# Side-chain variation in a minibinder against a 14-3-3 domain

## The starting interface

The starting design is a 91-residue minibinder that rests its second and third helices against a helical surface of its target, a eukaryotic 14-3-3 domain-containing protein. All structures and binding effects described here are computed, and none is an experimental measurement.

Target sequence: MKGDYYRYIAEFSTGEKRNKAADNADQAYKDATNIAQSELQVTHPIRLGLALNYSVFYYEVLNQPEEACKMARKAFEDAIAELDNVSEDSYKDSTLIMQLLRDNLTLWTSDQDGGDGAA

Starting binder sequence: SAYRLRMAIIAQLREFLRKVSAGEKITTDELTRLRETVAGYVSESRASKEVKIEWFKRPGYLVPAVLGGIPAAEIRGHAAALLHLAENANN

On binder helix 2, T28 and D29 meet target K92 and D93, L31 lies against target L96, and R35 forms a salt bridge with target D103. On helix 3, binder K49, K52, I53 and F56 gather around target L107 and W108. Farther along, binder K57, V63 and L67 reach target V56, I97 and I46, respectively.

Each mutant carries one swap in the binder and is compared with the template, the best design up to that point.

## Helix 3 along the target surface

K49→R replaces a lysine that lies against target W108. Predicted affinity is higher, and this mutant becomes the template. The arginine hydrogen-bonds to the backbone of target L107 and W108, probably because its guanidinium group can serve several carbonyls at once. Elsewhere, binder V63 moves from target I97 to L96 and L100, and binder P64 meets target G49, while binder L31 and L67 ease away from target L96 and P45, respectively.

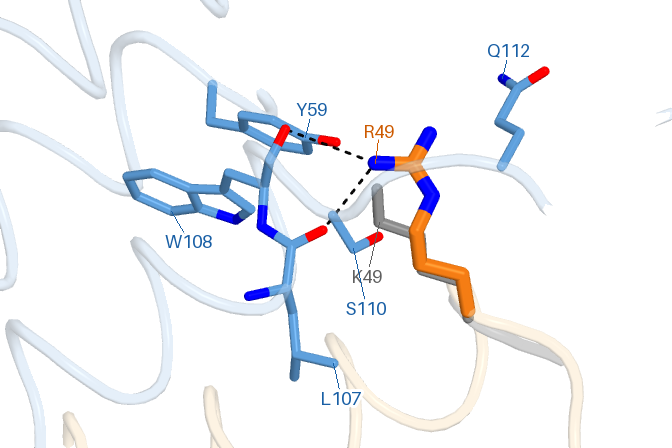
K49→R near target L107 and W108, with the old binder laid onto the new pose; the old side chain is gray, the new one orange and target residues blue. Dashes in these pictures mark polar contacts in a single prediction; the discussion ignores those that don't recur across predictions.

A65→N enlarges an alanine that only grazes target T14. The calculation strongly disfavors it. No reliable placement of the binder emerges, and so slight an original contact does not explain why, although asparagine's weaker preference for helices may contribute.

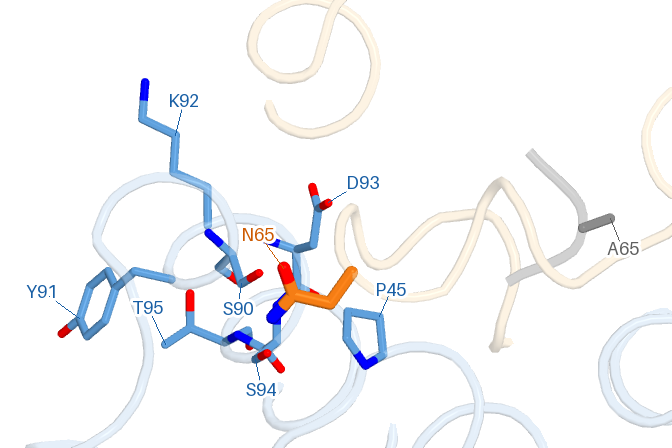
A65→N laid onto the earlier design's pose, with target P45, K92 and D93.

R49→I puts a branched hydrocarbon in place of the arginine bonded to the backbone of target L107 and W108. Computed binding goes down sharply, and the complex has no dependable arrangement. Isoleucine's side chain cannot donate hydrogen bonds, so this end of the helix presumably loses an anchor.

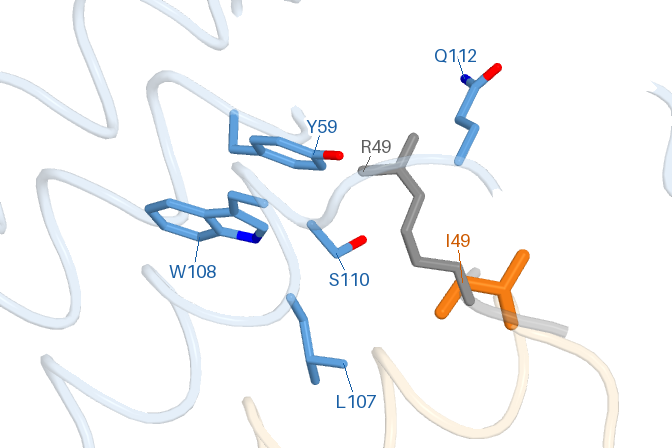
R49→I laid onto the earlier design's pose, near target Y59, L107 and W108.

P64→T exchanges a proline within helix 3 that sits against target G49. Predicted affinity is much higher, and the swap joins R49 in the template. Threonine keeps that contact and adds a hydrogen bond to target N53. The gain may come both from this bond and from restoring the backbone NH that proline lacks, which would allow a more regular helix.

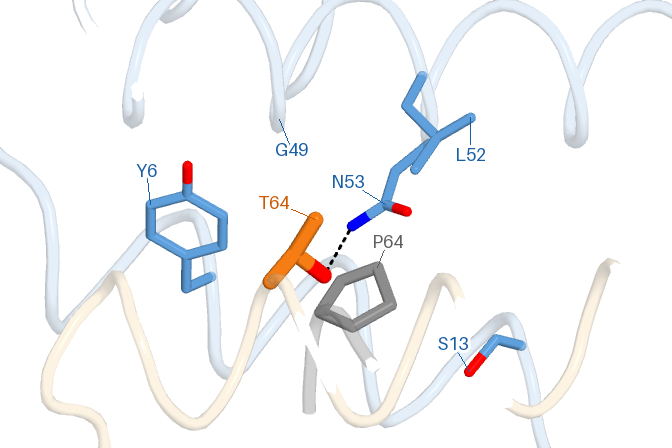
P64→T with target G49, L52 and N53.

K57→G removes a side chain that lies across target V56 and E60. This is predicted to be very damaging. The binder shifts, and the glycine only brushes target V56, E60 and N104. Lysine probably offers both a hydrocarbon stem for the valine and a positive charge near the glutamate, and glycine supplies neither.

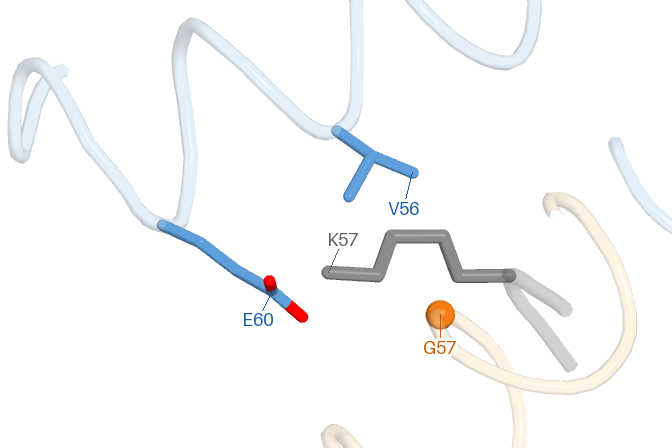
K57→G with target V56 and E60.

## Helix 2, helix 3 and the following loop

T28→I alters a helix 2 threonine that touches target K92 and hydrogen-bonds to target D93. The swap is expected to hurt considerably. The binder adopts a different pose, with the isoleucine against target L40. Since both side chains are β-branched, the loss of the hydroxyl or the added bulk is the likely cause.

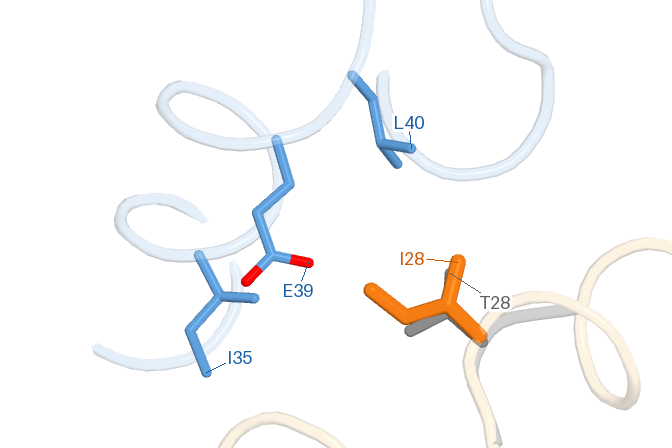
T28→I near target I35, E39 and L40, with the old binder laid onto the new pose.

V63→E introduces a charge where valine nestles against target L96 and L100. Predicted affinity is far lower, and the calculation cannot place the binder with confidence. A carboxylate pressed against leucines would give up water without gaining a polar partner, which plausibly accounts for the loss.

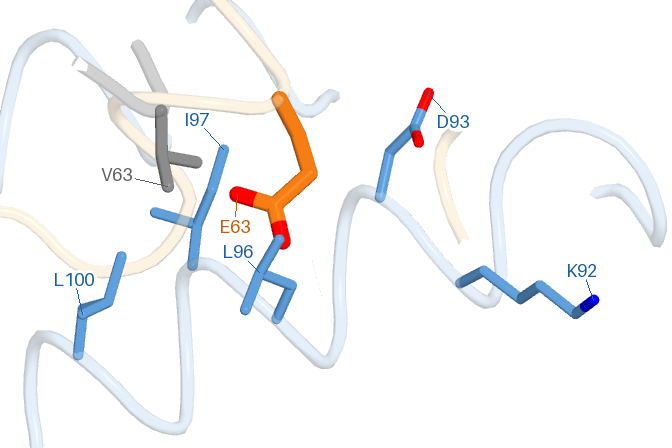
V63→E laid onto the earlier design's pose, with target L96, I97 and L100.

I70→N changes a loop residue that has no lasting contact with the target. Computed binding is essentially unchanged, and the template keeps its isoleucine. The asparagine also finds no regular partner, suggesting that polarity here matters little to the interface.

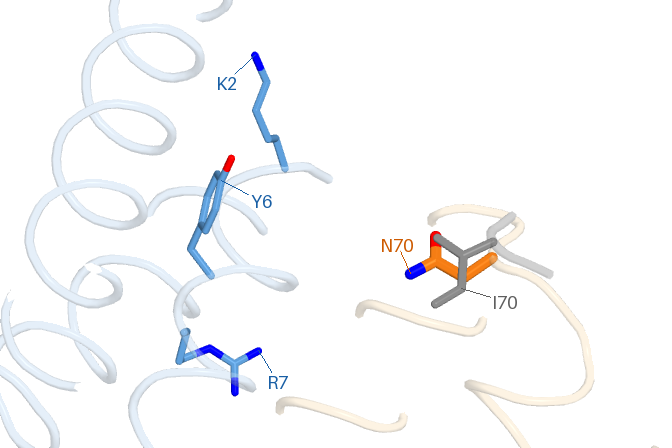
I70→N with target K2, Y6 and R7.

K57→T places a short, branched residue where lysine spans target V56 and E60. The mutant is heavily disfavored by the calculation and has no well-defined bound position. Together with the glycine result, this points to a need for lysine's reach or charge, though both replacements are also poorer helix formers.

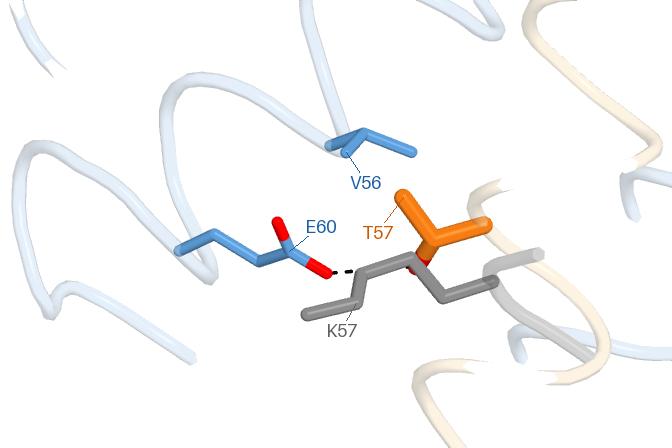
K57→T with target V56 and E60.

## Helix 4 and the early turns of helix 3

H78→P replaces a helix 4 histidine that makes no consistent contact with the target. The swap is predicted to be severely damaging, leaving no trustworthy model of the complex. Direct contacts offer no explanation; proline may disrupt helix 4 and with it the fold that supports the binding face.

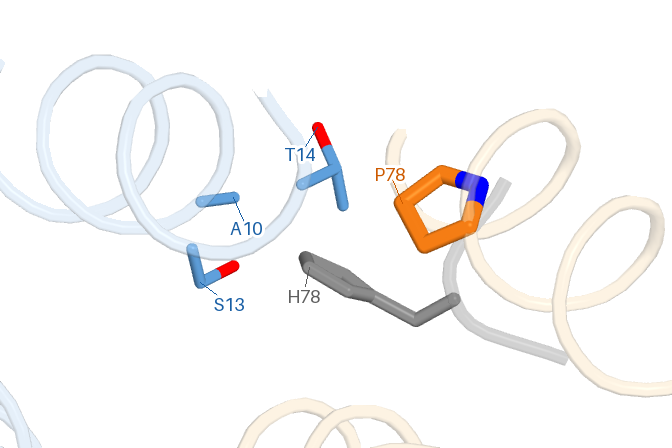
H78→P laid onto the earlier design's pose, with target A10, S13 and T14.

K52→D shortens a helix 3 residue that leans on target L107 and reverses its charge. Computed binding goes down. The aspartate holds no steady contact, probably because it is too short to cover the leucine, and its charge may suit this acidic stretch of the target poorly.

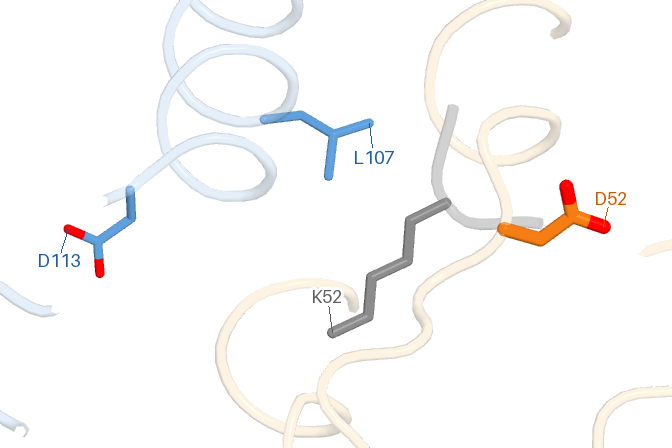
K52→D with target L107 and D113.

E74→K reverses a charge on helix 4, where the template's glutamate has no persistent target partner. It is predicted to be tolerated, with no clear gain, and is not carried forward. The lysine likewise stays unengaged. Binder Y61 loses a contact with target V56, apparently at little cost.

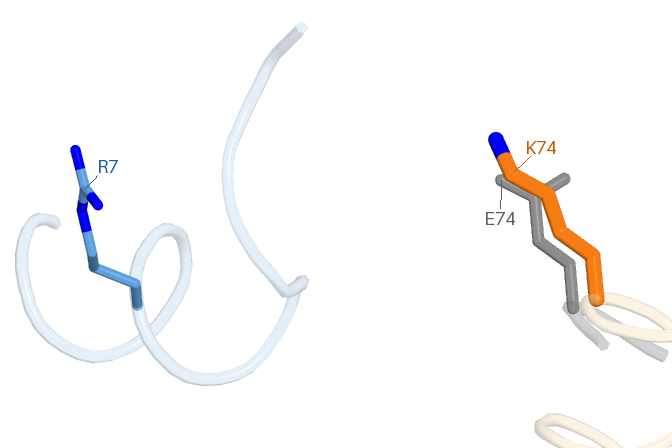
E74→K with target R7.

R49→W substitutes an aromatic ring system for the arginine, which in the current template hydrogen-bonds to target Y59 as well as to the backbone of L107 and W108. Predicted affinity is much lower. Tryptophan rests against target Y59, L107 and D111, and binder L31 regains its packing with target L96, but the arginine's hydrogen bonds are gone. As with isoleucine, hydrophobic surface seems a poor substitute for them.

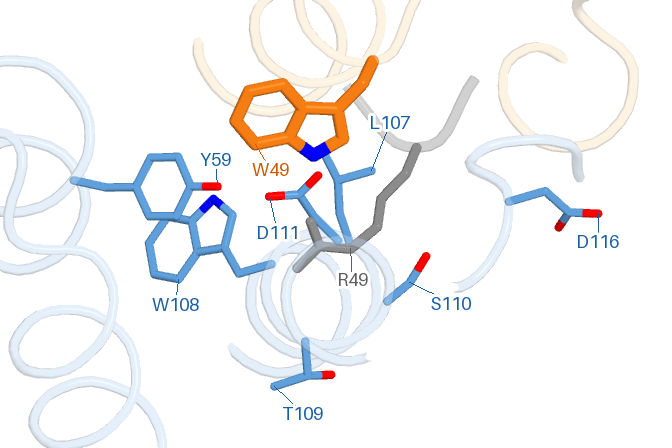
R49→W with target Y59, L107, W108 and D111.

E50→N neutralizes the neighboring glutamate, which has no stable contact with the target. The calculation is indifferent to the swap, so the template stands. Asparagine is equally uninvolved, which suggests that this position contributes little despite lying next to binder R49.

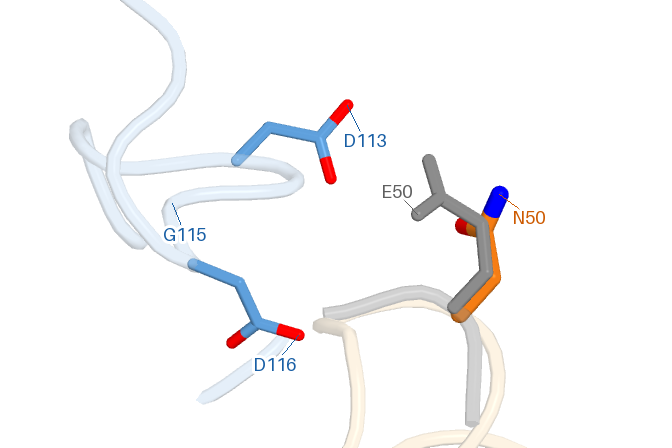
E50→N with target D113, G115 and D116.

## Helix 2 beside target L96

L31→I moves the branch point of a leucine that now only skims target L96. Computed binding falls steeply, and no convincing pose is found. The faint original contact does not account for this. Leucine's shape may instead matter to the binder's own packing, with a branch next to the backbone fitting helix 2 less well.

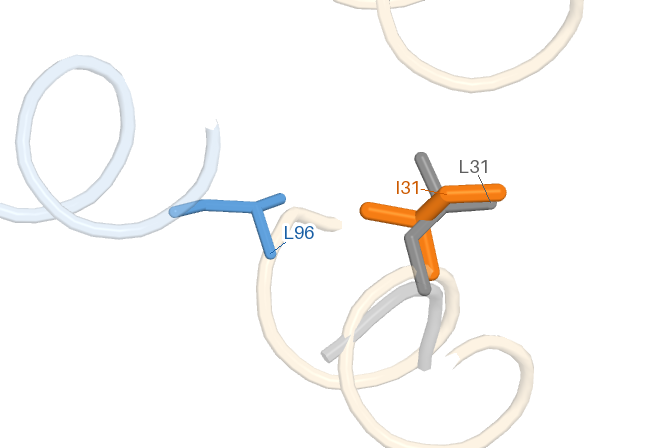
L31→I with target L96.

L31→R puts a long, charged side chain at the same glancing contact with target L96. It is expected to hurt greatly, and the binder's position is again uncertain. That both an isomer and a charged residue fare poorly is consistent with a snug, nonpolar site shaped for leucine.

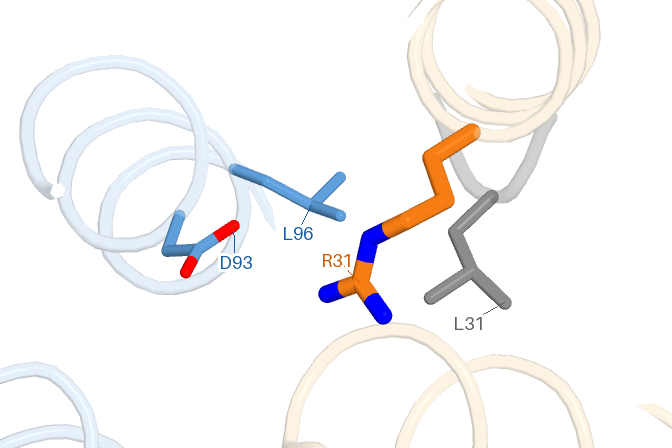
L31→R laid onto the earlier design's pose, with target D93 and L96.

## The middle of helix 3

P59→T replaces a helical proline that has no sustained contact with the target. The swap is predicted to be advantageous and enters the template alongside R49 and T64. Threonine lightly touches target L100, and binder R49 gains a hydrogen bond to target S110. With so little new contact at the site itself, the benefit probably comes from a better-formed helix.

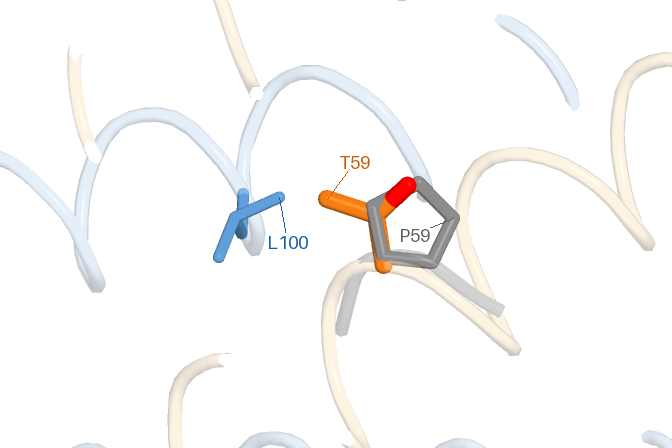
P59→T with target L100.

F56→V trims an aromatic residue that covers target D103 and L107. Predicted affinity is about the same, and phenylalanine stays in the template. Valine reaches both of those target residues, so a smaller hydrophobic side chain appears sufficient.

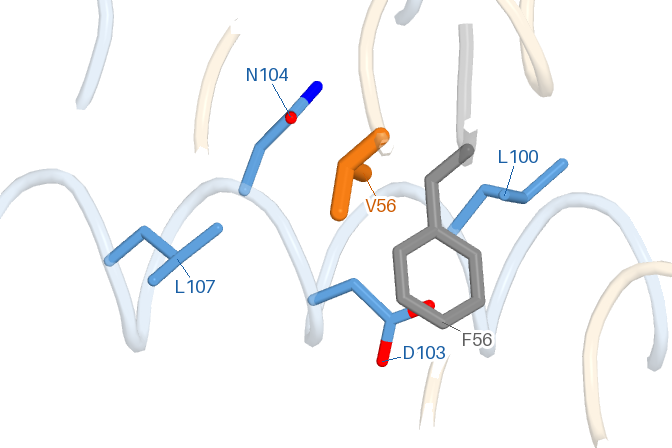
F56→V with target D103 and L107.

G60→E adds a charged side chain where glycine makes marginal contact with target L52, N53 and L100. The calculation disfavors this by a wide margin and yields no reliable complex. The helix probably passes too close to the target here to fit a glutamate, particularly between leucines.

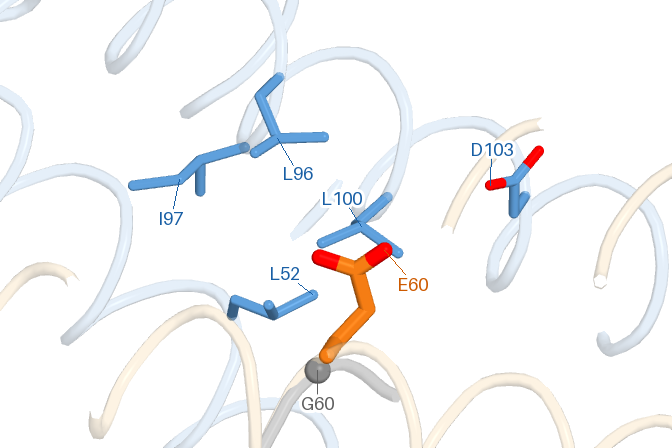
G60→E laid onto the earlier design's pose, with target L52, I97 and L100.

## The interface as a whole

The best design of the series is K49→R + P59→T + P64→T. Its predicted affinity is much higher than that of the starting design, and its interface is modelled with confidence.

Final binder sequence: SAYRLRMAIIAQLREFLRKVSAGEKITTDELTRLRETVAGYVSESRASREVKIEWFKRTGYLVTAVLGGIPAAEIRGHAAALLHLAENANN

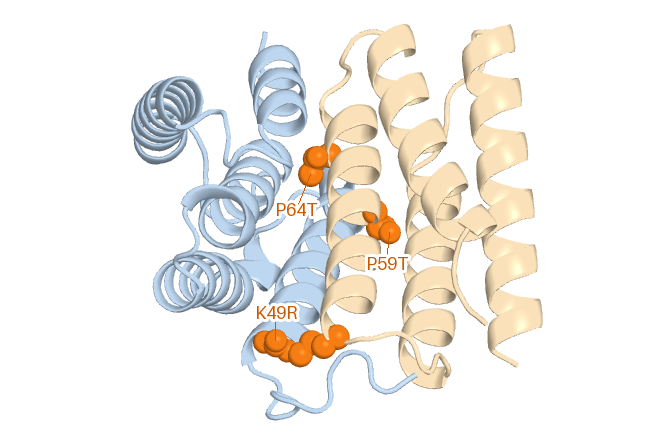
The final complex, with the target pale blue, the binder pale orange and the side chains that differ from the start as orange spheres.

The predictions favor a binder whose helix 3 carries polar anchors on either side of a largely nonpolar center. Of the residues tried at binder position 49, arginine is preferred, bonding to the backbone of target L107 and W108 and to S110. At position 64, threonine sits against target G49 and bonds to N53. Between them, the favored binder residues are lysines at 52 and 57, a hydrophobic residue at 56 that need not be aromatic, glycine at 60 and a nonpolar valine at 63, facing target L96 and L100. On helix 2, the calculation prefers threonine at 28, bonded to target D93, and leucine at 31.

Binder D29 and R35 add salt bridges to target K92 and D103, and binder I53, Y61 and L67 add packing, but no mutant tests these positions. Binder positions 50, 70 and 74 accept the swaps tried, although E74 pairs with target R7 in the final model and was varied only in an earlier template.

The predictions argue against prolines at binder positions 59, 64 and 78, hydrophobic replacements for the hydrogen-bonding residues at 28 and 49, and short side chains at 52 and 57. They also disfavor isoleucine or arginine at 31, and acidic residues at 60 and 63, where the binder faces the target's leucines.